The target was bacterial elongation factor Tu: MDDFSAYGLPHIKAEVNFLRTDDGGKNCPVRSGYRPNHLVKDDYLTSGTHQYLDKEWVYPGETACANIWFIMPEVYPHTMWPGRIFNLQEASRVVGTVKVLEVYEETLKAIP

The starting antibody Fv, numbered sequentially along each chain, was: VH: QVQLQQWGAGLLKPSETLSLTCAVYGGSLSGYLWSWIRQPPGKGLEWIGEITYRGRTYYNPSLKSRVTISVDTSKNQFSLKLSSVTAADTAVYYCARGTVLISTYRIDNWGQGTLVTVSS VL: DVVMTQSPLSLPVTPGEPASISCRSSQSGFDVPVSGNLDWYLQKPGQSPQLLIYLVSNRASGVPDRFSGSGSGTDFTLKISRVEAEDVGVYYCMQSTYFPHTFGQGTKVEIK

Computed backbone of the complex, before any changes:
């Protein structure tokens, strides 16, 4: 498995749900190190790296728990809170959803 | 038009620390990832790592124990240090701009390159 | 790391004729799809690399329309519809779907 400890705490912990292939999702699985796009606010996609905590390979139609490190959280501050759901994409193609479980990165935490 | 200008010592002895600096002209550091890539003579490209203007870094795992990338926003510059060099670190080193404001990462501007030779 | 394998490694071409370069992604001998983030770079003789194609098929600013990219999953192609003398150099694909970013070994295009 890839060693992610050098990156410090992840920015969020999340539940990642992949669309089934028949529903327009990917036709192949992914593994830790996958760096898809996330629709973190209106019309703003950003890359983030996934570390899957409970599976080596995550197949279309499956759900996995993941740590996520976003490329540039300072550009979309205050956008994350537990229970938030946003699209997981490869460019314009929606491949799944992300449900935020915990937010560790202070910059991303929503303001109450 | 953004331009990247780089400099640093081109000849090192084994065990020394490689140190390169890249200045950014015609644009701000904010909103982009600032990267280092190297190319051993006659060989392909290897991504070393990247930094945001606020100092967040991501390093290639193959080099992470020896690499430090830093940013100096007051000078609009970023730098690379690679410790404990050997002859295998001989390469042309490029600084580059990576995009993050559009849906995907890509490297859209490159410095002129600096050949660093590590003597045996 | 995801390995990007280019073919051919050397491509002698006649000006005015088409050229095609392929790029395939794998890890540990297994196919690993990277269709989310796949770029092409050109390094002309004595120059730094320059972005040619991003996100599989989008031409970078100033890139002539004789260059086109296509592909999905694990297999990608860069085509030059009519090669010109200024097109010589080494072409690299790069994936950023999986961390860390990795380049293909390069395809040297030269006039024969």
């Amino acid at each position: 498995m890839d060693d992610f400890s050098a990156y410090g705490l992840p920015h969020i912990k999340a539940e990642v749900n992949f669309l089934r292939t028949d529903d327009g999702g990917k036709n192949c699985p992914v593994r830790s190190g996958y760096r898809p796009n996330h629709l973190v606010k209106d019309d703003y996609l950003t890359s983030g790296t996934h570390q899957y905590l409970d599976k080596e390979w995550v197949y279309p139609g499956e759900t996995a728990c993941a740590n996520i490190w976003f490329i540039m959280p300072e550009v979309y501050p205050h956008t994350m809170w537990p229970g938030r759901i946003f699209n997981l994409q490869e460019a314009s193609r929606v491949v799944g959803t992300v449900k935020v479980l915990e937010v560790y990165e202070e910059t991303l935490k929503a303001i109450p | 038009q953004v331009q990247l200008q780089q400099w640093g010592a081109g000849l090192l002895k084994p065990s020394e620390t490689l140190s390169l600096t890249c200045a950014v002209y015609g644009g701000s550091l904010s909103g982009y990832l600032w990267s280092w890539i190297r190319q051993p003579p006659g060989k392909g490209l290897e991504w070393i790592g990247e930094i945001t203007y606020r100092g967040r870094t991501y390093y290639n795992p193959s080099l992470k124990s020896r690499v430090t990338i830093s940013v100096d926003t007051s000078k609009n510059q970023f730098s690379l240090k690679l410790s404990s060099v050997t002859a295998a670190d001989t390469a042309v080193y490029y600084c580059a701009r990576g995009t993050v404001l559009i849906s995907t990462y890509r490297i859209d501007n490159w410095g002129q390159g600096t050949l660093v030779t590590v003597s045996s | 790391d995801v390995v990007m394998t280019q073919s051919p490694l050397s491509l002698p071409v006649t000006p005015g004729e088409p050229a095609s370069i392929s790029c395939r992604s794998s890890q540990s001998g297994f196919d690993v799809p990277v269709s989310g983030n796949l770029d092409w770079y050109l390094q002309k003789p004595g120059q730094s690399p320059q972005l040619l194609i991003y996100l599989v098929s989008n031409r970078a600013s100033g890139v002539p329309d004789r260059f086109s990219g296509s592909g999905s999953g694990t297999d990608f192609t860069l085509k030059i519809s009519r090669v010109e003398a200024e097109d010589v150099g080494v072409y690299y694909c790069m994936q950023s779907t999986y961390f860390p970013h990795t380049f293909g070994q390069g395809t040297k295009v030269e006039i024969k």

All structures and binding outcomes described here were computational predictions rather than measurements.

## Design 1

Heavy-chain Y53->W/L101->F changed a CDR-H2 tyrosine resting on target E74 and a CDR-H3 leucine grazing target Y44 and V75. The variant was predicted to bind about as well as the starting design, which remained the template. W53 only brushed E74 and F101 found no lasting partner, so the extra bulk apparently added little.

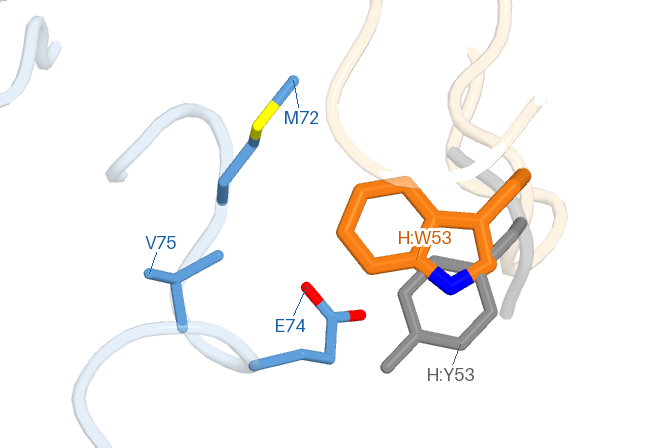
Heavy-chain Y53->W near target M72, E74 and V75, with the old side chain gray, the new one orange and target residues blue. These views use one predicted model apiece and draw its polar contacts as dashes; only those that persist from model to model count as bonds in the text.

## Design 2

Heavy-chain G31->K replaced a CDR-H1 glycine that grazed target M72. The predicted verdict was improvement, and this became the template. K31 only brushed M72 and V75, while heavy-chain T104 gained packing on target A91 and heavy-chain S103 eased away from target L45. These shifts did not clearly explain the gain.

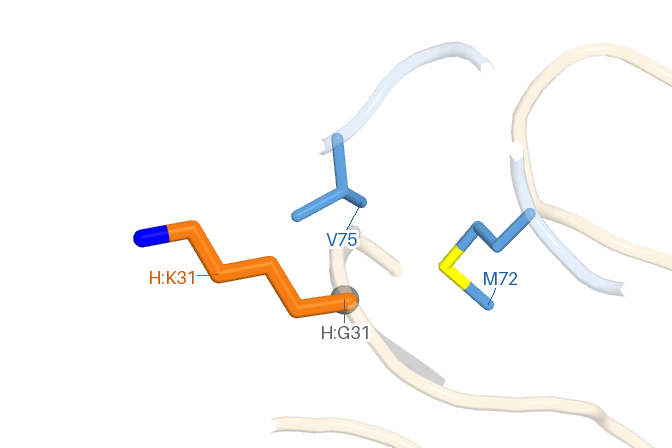
Heavy-chain G31->K beside target M72 and V75.

## Design 3

Heavy-chain S103->R altered a CDR-H3 serine lightly touching target L45. Carrying it, the binder formed a far weaker predicted interaction than the template, which was kept. The complex could not be placed reliably; perhaps the long, charged arginine lacked room.

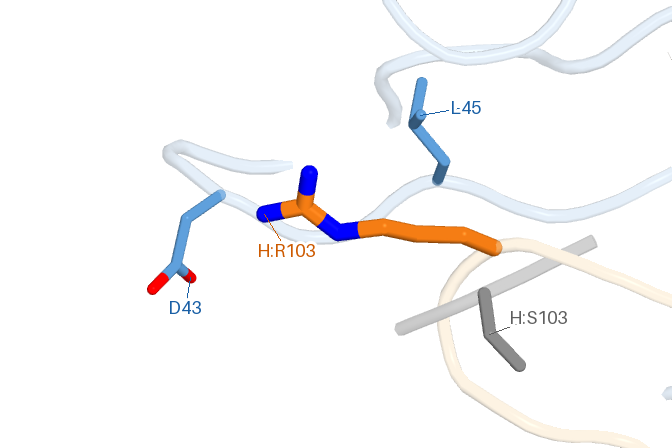
Heavy-chain S103->R near target D43 and L45.

## Design 4

Light-chain G36->K/Y98->Q changed a CDR-L1 glycine grazing target E90 and a CDR-L3 tyrosine lying against target R31, G33 and Y34. Predicted binding was severely impaired, and the template stayed. No dependable binding arrangement emerged. Losing the aromatic ring or the flexible glycine could each have been responsible.

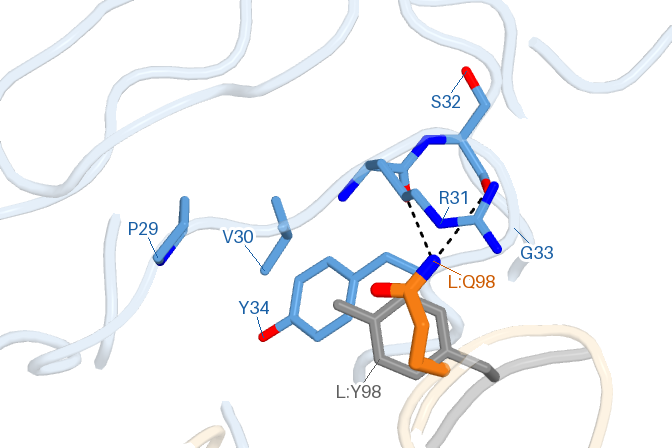
Light-chain Y98->Q beside target R31, G33 and Y34.

## Design 5

Light-chain P33->D replaced a CDR-L1 proline packed against target C28. Its predicted affinity far exceeded the template's, and it was carried forward. D33 kept the C28 contact and added a salt bridge to target K26. Pairing that lysine with a negative charge probably explained the gain.

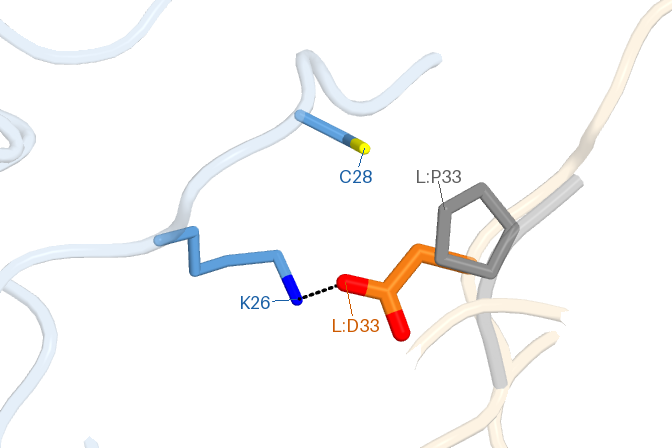
Light-chain P33->D with target K26 and C28.

## Design 6

Heavy-chain T104->H/light-chain S35->Y changed a CDR-H3 threonine resting on target A91 and a CDR-L1 serine grazing target E90. The variant was a much weaker predicted binder than the template and was dropped. H104 kept A91 and added a hydrogen bond to target N37, while Y35 still only brushed E90. The contacts did not account for the loss.

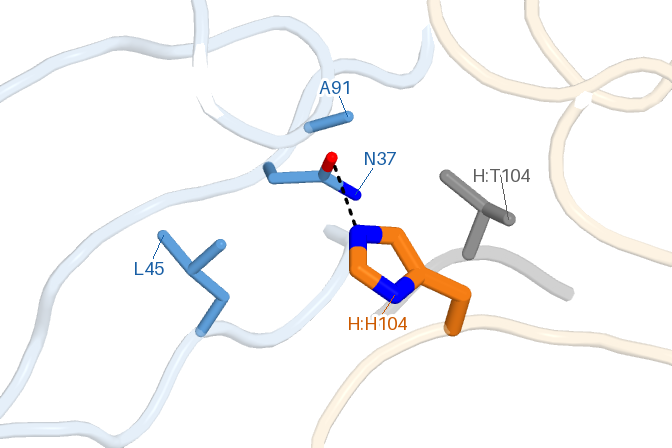
Heavy-chain T104->H among target N37, L45 and A91.

## Design 7

Light-chain F99->L replaced a CDR-L3 phenylalanine that packed on target Y7 and R35 and made a backbone-to-backbone hydrogen bond with target G33. The predicted verdict was essentially no change, so the template stood. Leucine kept G33 and R35 but lost Y7, and heavy-chain R56 lost target P73, E74 and E105. The ring appeared dispensable.

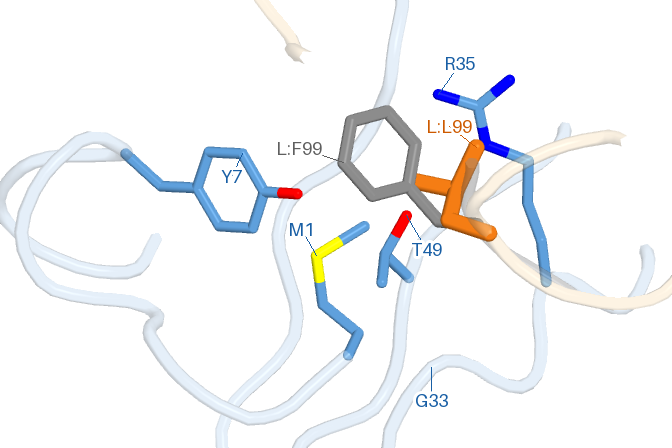
Light-chain F99->L near target Y7, G33 and R35.

## Design 8

Light-chain Y98->F/F99->L changed the tyrosine on target R31, G33 and Y34 together with the phenylalanine on Y7, G33 and R35. With both, the binder formed a far stronger predicted interaction and became the template. F98 packed on target V30, R31 and Y34, and the L99 backbone gained a hydrogen bond to R31. Since F99->L alone had been neutral, removing the hydroxyl probably mattered, perhaps letting the ring settle against nonpolar V30, though the two substitutions may have cooperated.

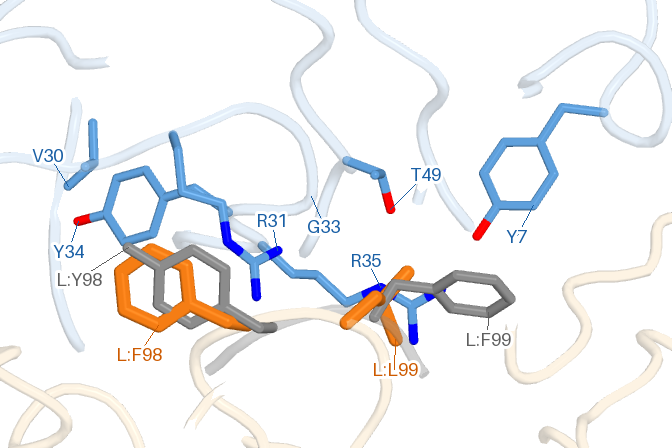
Light-chain Y98->F/F99->L with target V30, R31, G33, Y34 and R35.

## Design 9

Light-chain S35->Y/L99->N changed the serine grazing target E90 and R93 and the leucine contacting target R31, G33 and R35. Binding was predicted to be heavily impaired, and the template was retained. N99 gained hydrogen bonds to target Y7 and T49 but stopped packing on R35. Y35 only brushed R93, and light-chain G36 lost its backbone hydrogen bond to E90. Design 6 also contained S35->Y, making it a suspect, although it was never tested alone.

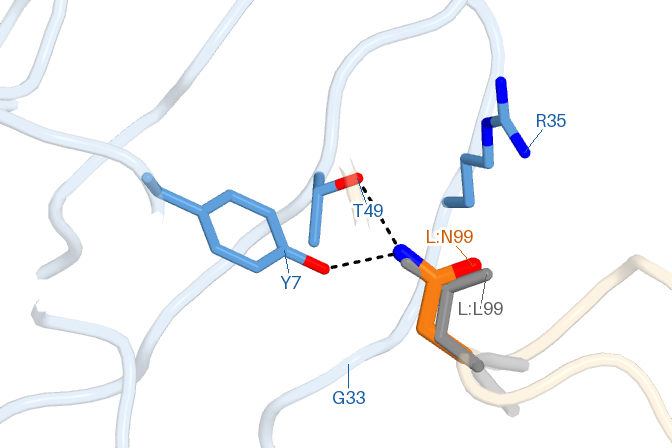
Light-chain L99->N among target Y7, G33, R35 and T49.

## Design 10

Light-chain F98->W enlarged the ring lying on target V30, R31 and Y34. The predicted affinity trailed far behind the template's, so phenylalanine stayed. W98 kept those partners and added G33, but light-chain Q27 lost target W57, light-chain G36 lost E90, and heavy-chain S103 lost S47. The larger indole may have displaced the surrounding loops.

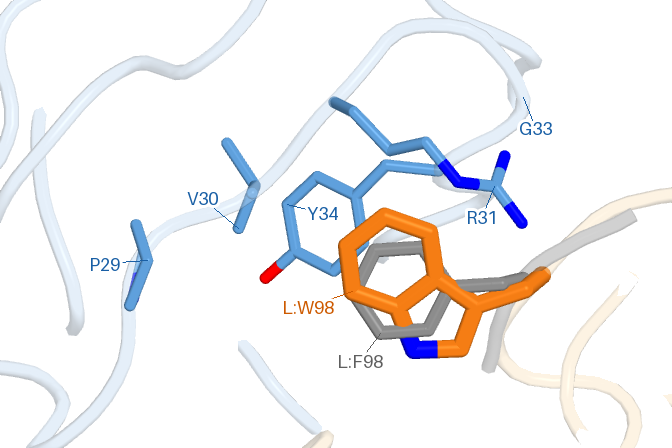
Light-chain F98->W against target V30, R31, G33 and Y34.

## Design 11

Heavy-chain V100->F replaced a CDR-H3 valine packed on target I71. In predicted binding, the variant was much like the template and was not adopted. F100 also packed on I71, while heavy-chain S103 lost its backbone hydrogen bond to target S47. Either hydrophobic side chain seemed adequate.

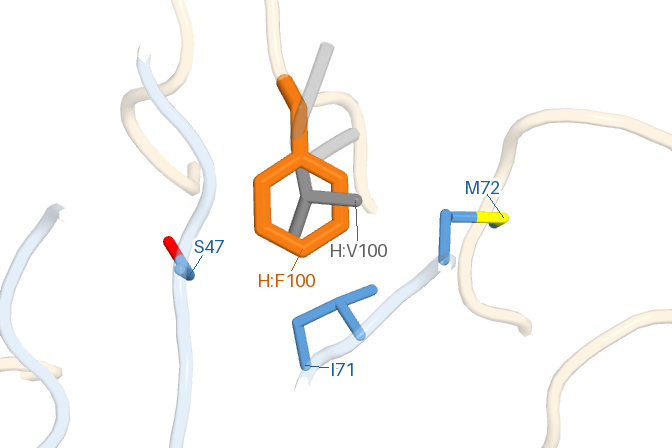
Heavy-chain V100->F near target S47, I71 and M72.

## Design 12

Light-chain S35->G removed the side chain grazing target E90 and R93. The predicted verdict was severe impairment, and serine was kept. G35 only brushed target K26 and E90. Light-chain D33 gained a salt bridge to R93, but light-chain G36 again lost its bond to E90. Since both glycine and the tyrosine-containing designs fared poorly, serine may have helped hold the loop's shape.

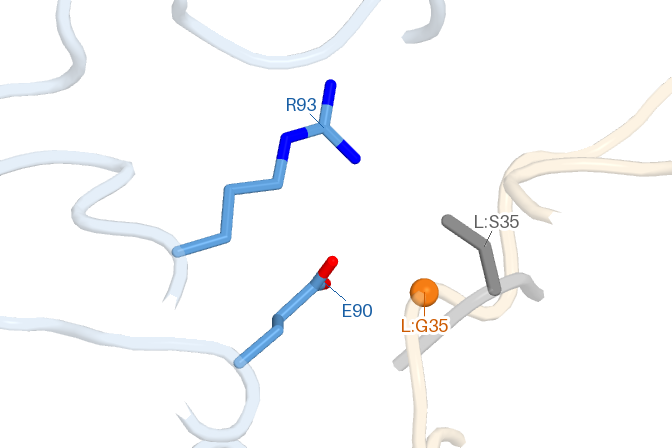
Light-chain S35->G near target E90 and R93.

## Design 13

Light-chain V32->I lengthened a CDR-L1 valine lightly touching target C28 and W57. The resulting interaction was predicted to roughly match that of the template, which stood. I32 packed on W57, but one added carbon apparently contributed too little to matter.

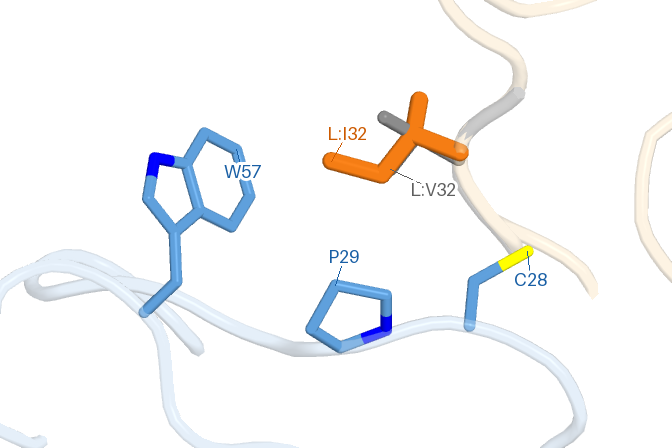
Light-chain V32->I beside target C28, P29 and W57.

## Design 14

Light-chain F30->R/H101->F changed a CDR-L1 phenylalanine with no consistent target partner and a CDR-L3 histidine grazing target R35. Predicted binding improved, and this became the template. R30 lay against target W57 and hydrogen-bonded to Y59, while F101 packed on R35. Light-chain D33 and S35 also gained hydrogen bonds to the target's N27 backbone and R93, respectively. Both substitutions paired an arginine with an aromatic ring, often a favorable combination, but neither could be credited alone.

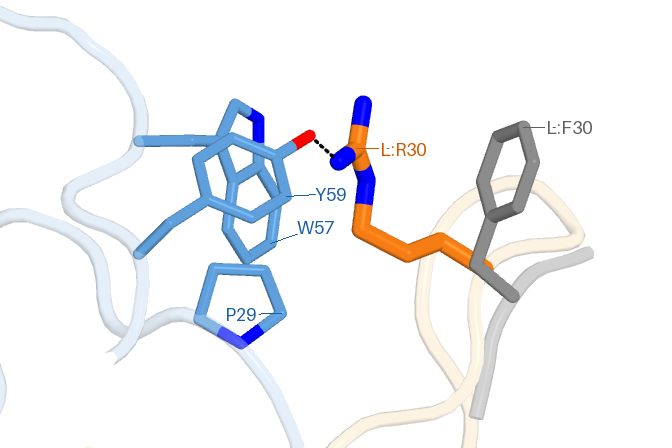
Light-chain F30->R with target P29, W57 and Y59.

## Design 15

Light-chain F98->W was tried on the updated template, where F98 still rested on target V30, R31 and Y34. Its predicted affinity fell far short of the template's, and it was discarded. W98 kept all three partners, but light-chain Q27 again lost target W57, and hydrogen bonds to target K26 and E74 disappeared. The repeat suggested that tryptophan was too large here.

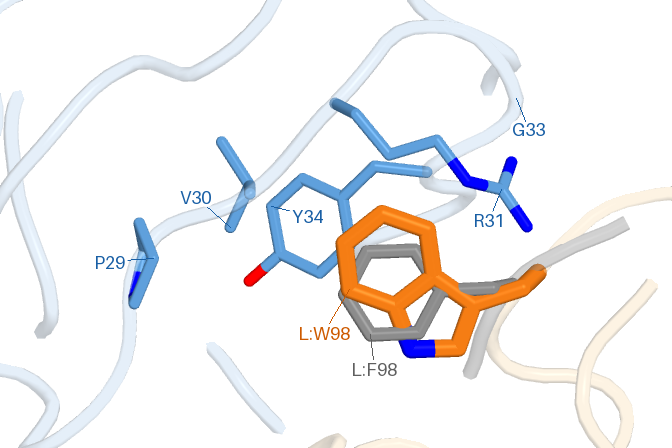
Light-chain F98->W beside target V30, R31 and Y34.

## Design 16

Heavy-chain S103->G replaced a serine that packed on target L45 and hydrogen-bonded through its backbone to target N37. The variant was predicted to bind about as well as the template, which was kept. Glycine lost L45 but preserved the N37 bond. Together with design 3, this suggested a site that needed little side chain and resisted a long one.

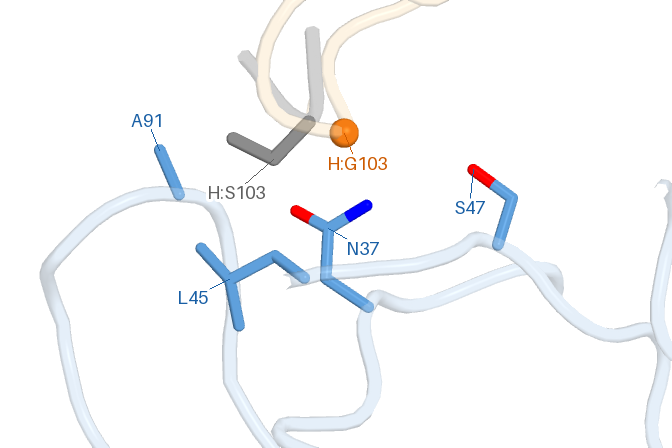
Heavy-chain S103->G near target N37 and L45.

## Design 17

Heavy-chain Y53->G/Y59->F changed two CDR-H2 tyrosines, the first packing on and hydrogen-bonding to target E74, the second lacking a regular partner. The predicted verdict was little change, and the template stayed. G53 lost contact and F59 brushed target Y7, while heavy-chain R56 regained packing on target P73 and a salt bridge to E74, possibly compensating.

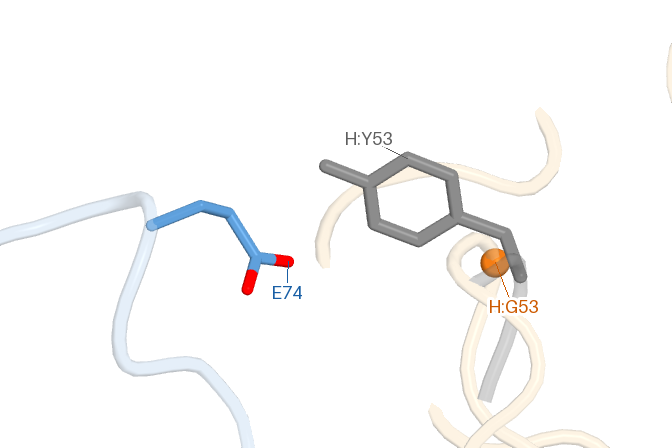
Heavy-chain Y53->G beside target E74.

## What the predictions favored

Design 14 was best overall, with far stronger predicted binding than the start. It carried heavy-chain G31->K and light-chain F30->R/P33->D/Y98->F/F99->L/H101->F.

Its sequence was: VH: QVQLQQWGAGLLKPSETLSLTCAVYGGSLSKYLWSWIRQPPGKGLEWIGEITYRGRTYYNPSLKSRVTISVDTSKNQFSLKLSSVTAADTAVYYCARGTVLISTYRIDNWGQGTLVTVSS VL: DVVMTQSPLSLPVTPGEPASISCRSSQSGRDVDVSGNLDWYLQKPGQSPQLLIYLVSNRASGVPDRFSGSGSGTDFTLKISRVEAEDVGVYYCMQSTFLPFTFGQGTKVEIK

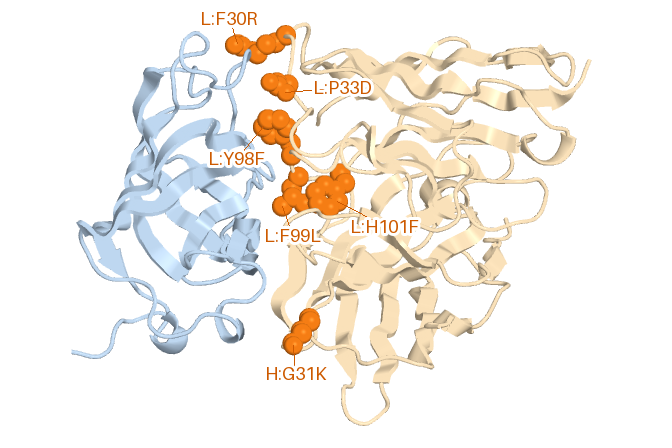
The final complex, with the target pale blue, the binder pale orange and side chains differing from the start as orange spheres.

The largest predicted gains came from the light chain. There the predictions favored aspartate at 33, facing target K26, and phenylalanine at 98, against target V30, R31 and Y34. Position 99 bonded to target G33 through its backbone and accepted leucine or phenylalanine. Serine was preferred at 35, near target E90 and R93. Arginine at 30, on target W57 and Y59, and phenylalanine at 101, on target R35, were favored as a pair.

On the heavy chain, the predictions favored lysine over glycine at 31, and accepted valine or phenylalanine at 100 against target I71 and a small residue at 103 beside target N37. Position 53 appeared tolerant. Heavy-chain E50 and K64 formed salt bridges with target R35 and D3 in both the starting and best designs, but were never varied.

The predictions argued against tryptophan at light-chain 98, glycine at light-chain 35 and arginine at heavy-chain 103. Light-chain K36, Y35, Q98 and N99 and heavy-chain H104 were also suspect, though each was tested only in combination.